Designing an antibody Fv against a DsbE family protein

The target is a DsbE family thiol:disulfide interchange protein from Acetobacteraceae, possibly a single domain of it.

Target sequence: MLLNFFASWCVPCVIEHPQLMKMMRDGVAVLGVAYKDKPEDSLGFLRRHGNPFAKLGVDQPGRVAIDYGLYGVPETYLIDKGGIIRWRWAGPITEEILAQQINPLLKRFA

Starting Fv, with each chain numbered sequentially: VH: EVQLLESGPGLVKPSQTLSLTCTVSGGSISTSGYIWSWIRQHPGKGLEWIGYISSEGITIYNPSLKSRVAMSVDTSKNQFSLTLSSVTAADTAVYYCARIHIFFNSFDIWGQGTLVTVSS VL: DIQMTQSPSSLSASVGDRVTIACRASQSINEQLNWYQQKPGKAPKLLIYAASKLQSGVPSRFSGSGSGTDFTLTISSVRPEDFATYFCQQIGSLNATFGQGTKVDIK

All structures and outcomes here are computed, so the effects on binding are predictions that no experiment has tested.

Trial 1. The starting design, our first incumbent, receives heavy-chain S32Y, E56S and I102Y and light-chain L94F. Heavy-chain Ser32 grazes the target's Trp89, Glu56 rests on its Thr94, and Ile102 lies against its Pro12 and Pro92. Light-chain Leu94, in CDR-L3, touches four target residues: Trp9, Cys10, Val11 and Val14. The variant ranks far worse. It has no reliable modeled pose, so new contacts cannot be read. Three aromatic rings arriving together may crowd the interface, but we cannot blame any one replacement.

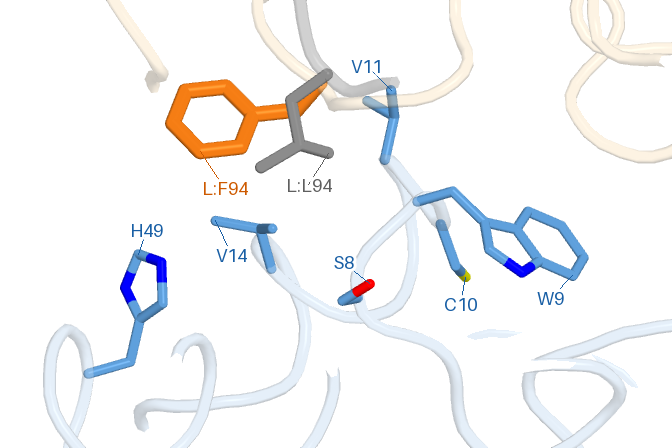
Light-chain L94F near the target's Trp9, Cys10, Val11 and Val14, with the old side chain in gray, the new one in orange and target residues in blue. Each close-up shows one of several predicted models, with close polar atoms joined by dashes; the discussion ignores those that don't recur across predictions.

Trial 2. Heavy-chain Y52G is paired with light-chain I91R. Tyr52, in CDR-H2, leans on the target's Val11, while Ile91 only brushes its Trp9. By the score, the result is far inferior to the incumbent, and its placement on the target is uncertain. Glycine removes a ring from a hydrophobic contact, and arginine brings a long, charged side chain toward a nonpolar surface. Either could be costly.

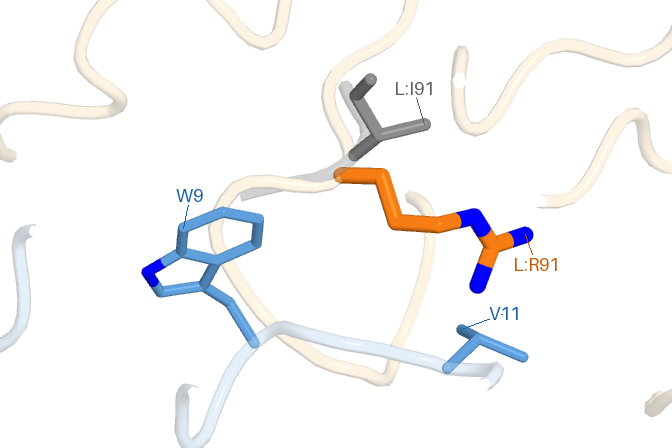
Light-chain I91R with the target's Trp9 and Val11.

Trial 3. The replacements are heavy-chain S32D, Y52N and F103I and light-chain G92S. Heavy-chain Ser32 skims the target's Trp89, Tyr52 meets Val11, and Phe103 in CDR-H3 covers Ala90 and Gly91. Light-chain Gly92 makes marginal contact with the target's Trp9. This combination ranks far worse, with no dependable pose. Asparagine is a small, polar substitute for a ring that lies against valine, which offers one possible explanation among several.

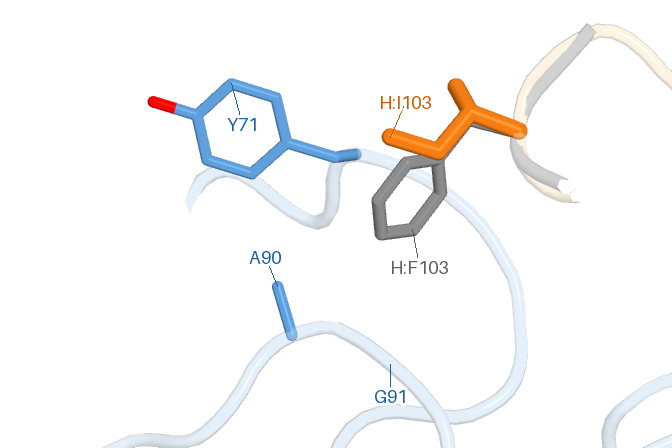
Heavy-chain F103I, superimposed on the earlier design's pose, with the target's Tyr71, Ala90 and Gly91.

Trial 4. Next come two conservative heavy-chain replacements, Y52F and I60V. Both original residues touch the target's Val11, and Ile60 also reaches Val14. The pair proves far inferior by the score, and the model cannot settle on a binding arrangement. Only a hydroxyl and a methyl group have been removed. The tyrosine has no identified hydrogen bond to the target, so the contacts do not explain a loss this large. The fit around Val11 may depend on exact shape as well as hydrophobicity.

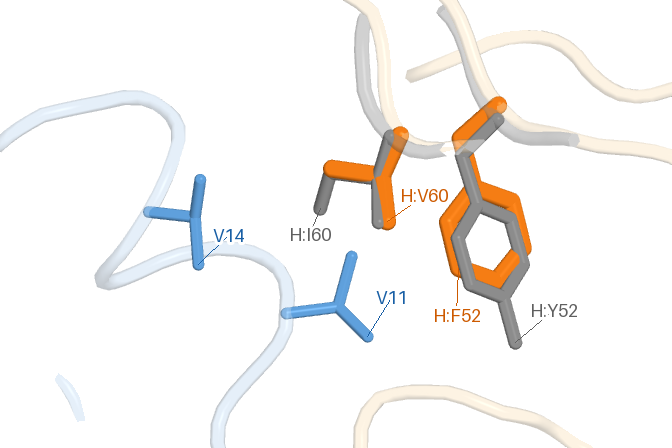
Heavy-chain I60V and Y52F beside the target's Val11 and Val14.

Trial 5. Heavy-chain Y52L and light-chain L94A alter two residues that share the target's Val11, with Leu94 also spanning Trp9, Cys10 and Val14. Against the incumbent, the design ranks far worse. No trustworthy complex emerges. Both new side chains are nonpolar but smaller, and alanine has little of leucine's reach, so the pair probably leaves this patch poorly covered.

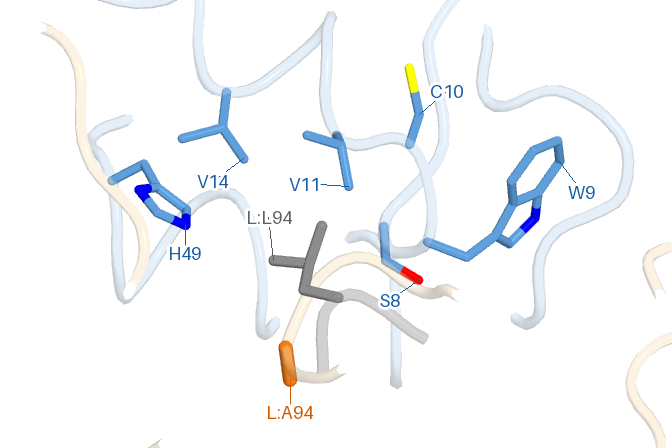
Light-chain L94A, overlaid on the earlier design's pose, with the target's Trp9, Cys10, Val11 and Val14.

Trial 6. Here heavy-chain E56R, I58S and I60E accompany light-chain L94Q. In CDR-H2, Glu56 touches the target's Thr94, Ile58 its Ile15, and Ile60 its Val11 and Val14. Light-chain Leu94 adjoins those same valines, along with Trp9 and Cys10. The score places the variant far below the incumbent, and its pose is unresolved. Three hydrophobic side chains become polar or charged at once. Such groups give up water when buried, and the target's valines and isoleucine have no side-chain hydrogen bonds to offer in return, a likely reason for the loss.

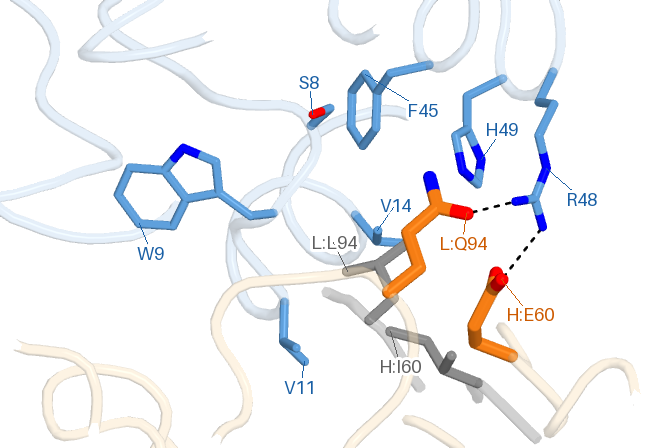
Light-chain L94Q and heavy-chain I60E near the target's Trp9, Val11, Val14, Arg48 and His49.

Trial 7. All four replacements are in the heavy chain: I58V, F103L, F104R and N105L. Ile58 rests on the target's Ile15 and Phe103 on its Ala90 and Gly91, while Phe104 and Asn105 have no consistent contact. The variant ranks better and becomes the incumbent, carrying all four forward. The pose shifts, and Val58, although smaller, now meets Val14, Ile15 and Pro18 on the target's helix. Leu103 only grazes the target's Leu70, Tyr71, Ala90 and Gly91, but Arg104 lies against Leu70, and Leu105 reaches Val11 and Pro12. Elsewhere, light-chain Gln32 gains the target's Tyr71, and heavy-chain Glu56 moves near the target's Glu95, a potentially repulsive pairing. Broader nonpolar coverage of the helix plausibly explains the gain, though the credit belongs to the set.

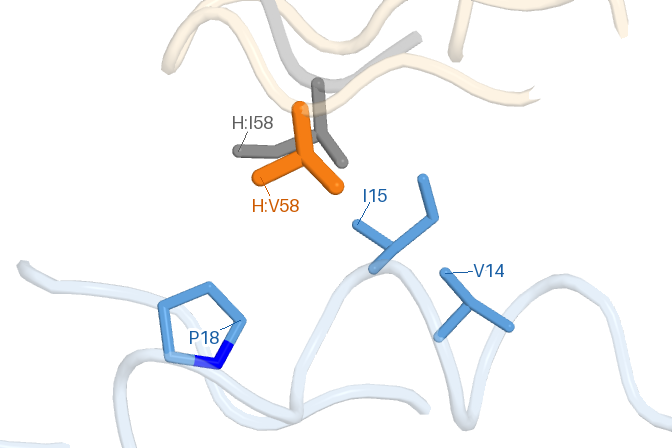
Heavy-chain I58V alongside the target's Val14, Ile15 and Pro18.

Trial 8. Heavy-chain S54I and V58S are combined with light-chain S93I and L94I. Heavy-chain Ser54 sits against the target's Ile15, and Val58 against Val14, Ile15 and Pro18. Light-chain Ser93 brushes the target's Trp9, beside Leu94 on the patch from Trp9 to Val14. Compared with the new incumbent, this design is far inferior by the score. The model gives no credible placement. Isoleucine may be too bulky at heavy-chain 54, and serine at 58 gives up nonpolar surface. Even L94I changes shape, since it moves the side chain's branch closer to the backbone.

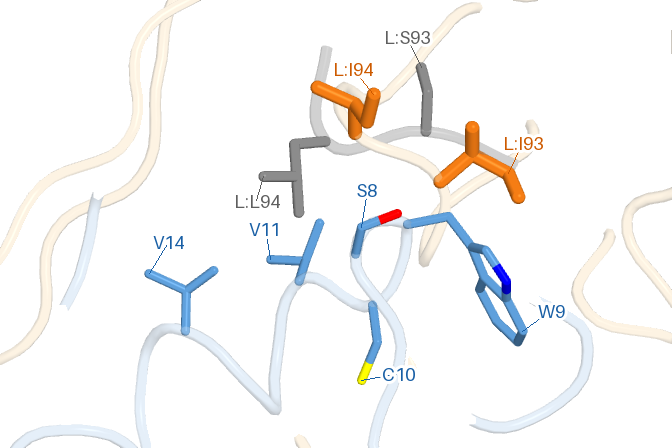
Light-chain L94I and S93I with the target's Trp9, Cys10, Val11 and Val14.

Trial 9. This trial makes heavy-chain S54I, I60N and R104G and light-chain L94Y. On the target, Ser54 touches Ile15, Ile60 touches Val11 and Val14, Arg104 touches Leu70, and Leu94 covers Trp9, Cys10 and both valines. The resulting Fv ranks far worse and cannot be positioned with confidence. Around the two valines, one aliphatic partner becomes polar and another becomes a large ring, which may spoil the fit. Added bulk at heavy-chain 54 and the loss of the arginine side chain could also contribute.

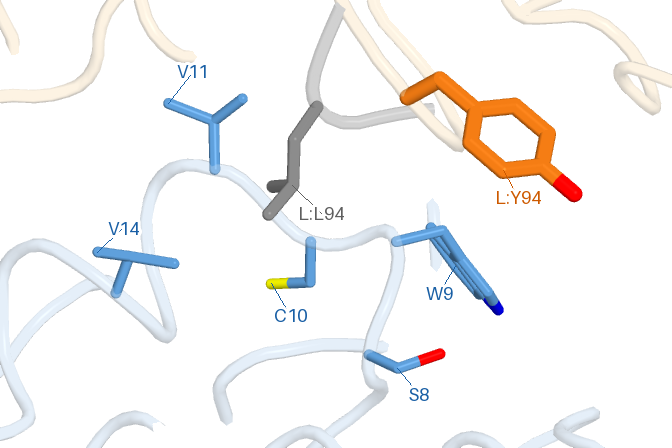
Light-chain L94Y, placed on the earlier design's pose, near the target's Trp9, Cys10, Val11 and Val14.

Trial 10. Two light-chain residues change, through Q32K in CDR-L1 and I91T in CDR-L3. In the incumbent, both lie against the target's Tyr71. The pair is superior by the score, and both replacements enter the incumbent. Lys32 now rests on the target's Trp9, while Thr91 makes no persistent contact. Lysine can lay its methylene groups along an indole ring while keeping its charge near water. That may help here, although the effect cannot be separated from shrinking light-chain 91.

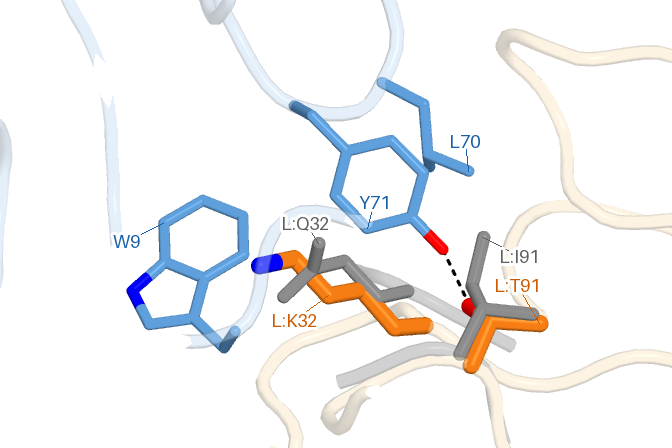
Light-chain Q32K and I91T with the target's Trp9, Leu70 and Tyr71.

Trial 11. We turn to heavy-chain V58Y and L105M. Val58 contacts the target's Val14, Ile15 and Pro18, and Leu105 at this stage contacts Val11. The variant ranks far worse than the incumbent. Tyr58 keeps Pro18 and forms a hydrogen bond to the target's Gln19, but loses Val14 and Ile15. Met105 touches both Val11 and Pro12. The likeliest reading is that a new hydrogen bond does not repay the lost fit against the helix, though methionine may share responsibility.

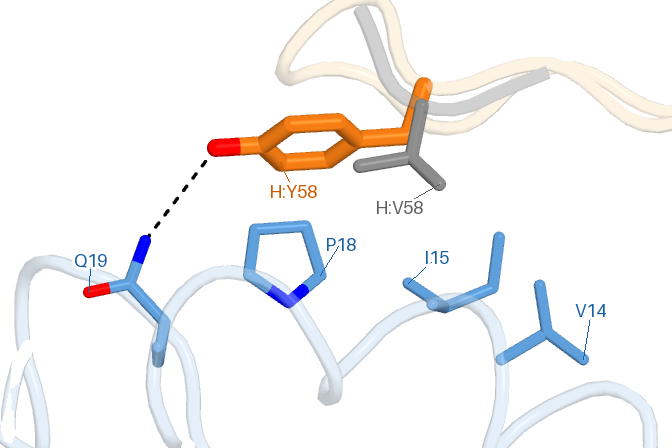
Heavy-chain V58Y near the target's Val14, Ile15, Pro18 and Gln19.

Trial 12. Heavy-chain Y52R comes with light-chain L94W. Tyr52 lies on the target's Val11, which Leu94 also touches, together with Trp9, Cys10 and Val14. The outcome is far inferior by the score, with no well-defined pose. Arginine would bring charge to a nonpolar contact, and tryptophan may not fit the space that leucine occupies. Since smaller residues at these positions also appear in poorly ranked variants, a specific shape seems more important than size alone.

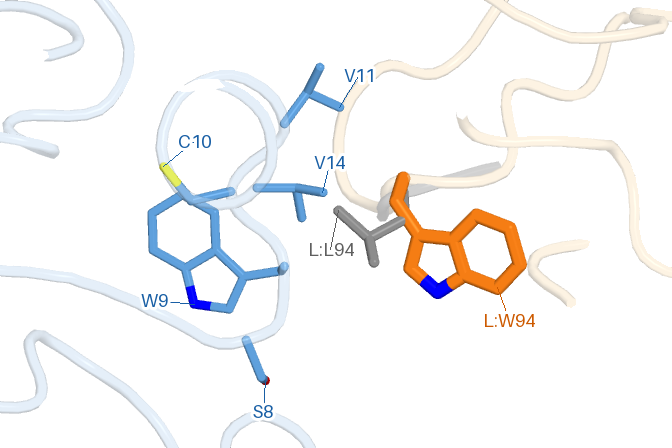
Light-chain L94W, superimposed on the earlier design's pose, with the target's Trp9, Cys10, Val11 and Val14.

Trial 13. The replacements are heavy-chain T31N in CDR-H1 and I100V in CDR-H3. Neither original residue is in regular contact with the target. This design ranks better and takes over as the incumbent, with both replacements kept. The new residues also stay clear of the target, but heavy-chain Ile35 gains a contact with its Ile15. A small adjustment of the loops is a possible cause, as contacts at the replaced positions offer no explanation.

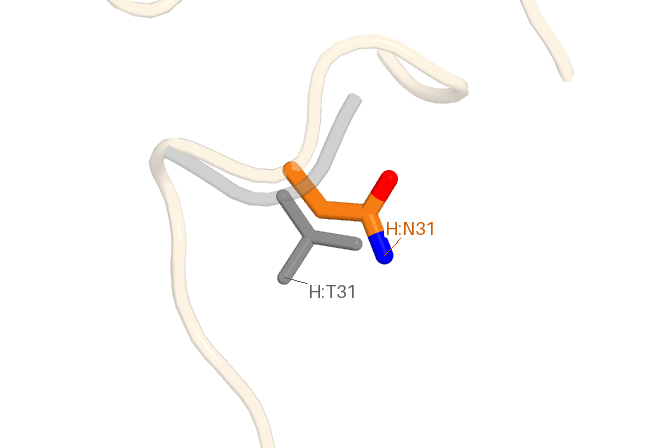
Heavy-chain T31N, with no target residue near enough to be drawn.

Trial 14. Heavy-chain L105G joins light-chain K32R, G92N and L94F. Leu105 touches the target's Val11. In the light chain, Lys32 lies along the target's Trp9, Gly92 just reaches it, and Leu94 spans Trp9, Cys10, Val11 and Val14. By the score, the variant is far inferior, and its binding arrangement remains uncertain. Glycine strips a partner from Val11 while three larger side chains arrive around Trp9, so a gap and crowding may both be involved.

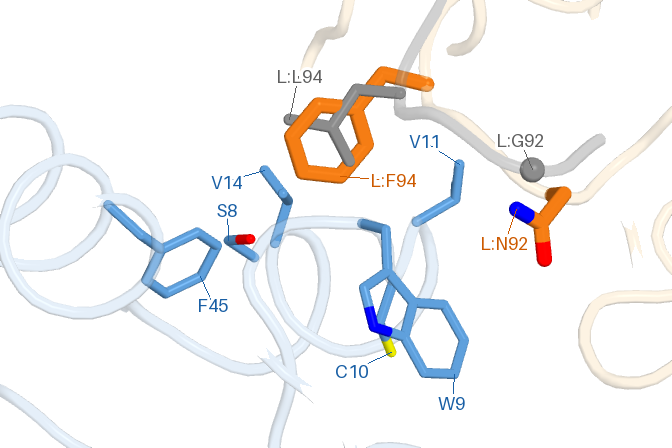
Light-chain L94F and G92N near the target's Trp9, Cys10, Val11 and Val14.

Trial 15. Heavy-chain E56D, V58I and L105T are made with light-chain G92D. Glu56 touches the target's Thr94 and, despite the like charges, hydrogen bonds to the backbone of Glu95. Val58 meets the target's Val14, Ile15 and Pro18, Leu105 meets Val11, and light-chain Gly92 skims Trp9. The design ranks far worse. Asp56 loses consistent contact, probably because it is too short, and Ile58 keeps Ile15 and Pro18 but misses Val14. Thr105 only grazes Val11, as light-chain Asp92 does Trp9. Heavy-chain Ile35 also loses Ile15, and light-chain Leu94 loses Trp9 and Cys10, suggesting that the replacements together loosen the wider interface.

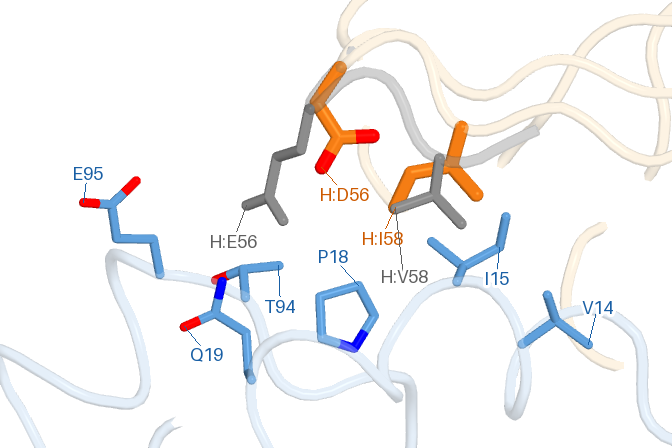
Heavy-chain V58I and E56D with the target's Val14, Ile15, Pro18, Thr94 and Glu95.

The best design overall is the incumbent from trial 13. It carries heavy-chain T31N, I58V, I100V, F103L, F104R and N105L and light-chain Q32K and I91T. It ranks far better than the starting design, and its interface is predicted with confidence.

Final Fv: VH: EVQLLESGPGLVKPSQTLSLTCTVSGGSISNSGYIWSWIRQHPGKGLEWIGYISSEGVTIYNPSLKSRVAMSVDTSKNQFSLTLSSVTAADTAVYYCARVHILRLSFDIWGQGTLVTVSS VL: DIQMTQSPSSLSASVGDRVTIACRASQSINEKLNWYQQKPGKAPKLLIYAASKLQSGVPSRFSGSGSGTDFTLTISSVRPEDFATYFCQQTGSLNATFGQGTKVDIK

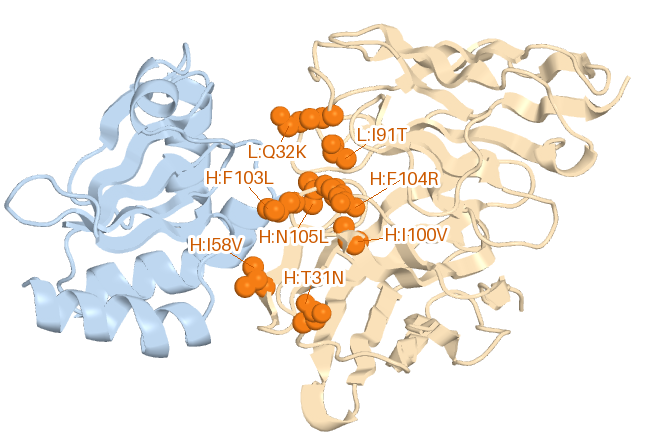
The whole final complex, with the target in pale blue, the binder in pale orange and side chains that differ from the start as orange spheres.

For this target, the predictions favor closely fitted nonpolar contacts from the Trp9 loop along the helix to Pro18. The target's Val11 is central, surrounded by heavy-chain Tyr52, Ile60 and Leu105 and light-chain Leu94, which also covers Trp9, Cys10 and Val14. Farther along, the favored heavy-chain residues are a compact valine at 58, a small serine at 54 and isoleucine at 35, all meeting the target's Ile15. Heavy-chain Ile102 supplies an aliphatic partner for Pro12 and Pro92. At the edges, the models favor longer charged side chains, with light-chain Lys32 along Trp9 and heavy-chain Glu56 reaching Thr94 and the backbone of Glu95.

The predictions argue against putting polar groups on the target's valines, adding bulk at heavy-chain 54 or 58, or trading hydrophobic fit for a peripheral hydrogen bond. Every variant that replaces heavy-chain Tyr52 or Ile60 or light-chain Leu94 ranks far worse, even when the replacement is conservative. None of those replacements is tested alone, so the advice is to preserve these residues as a group and explore the positions around them.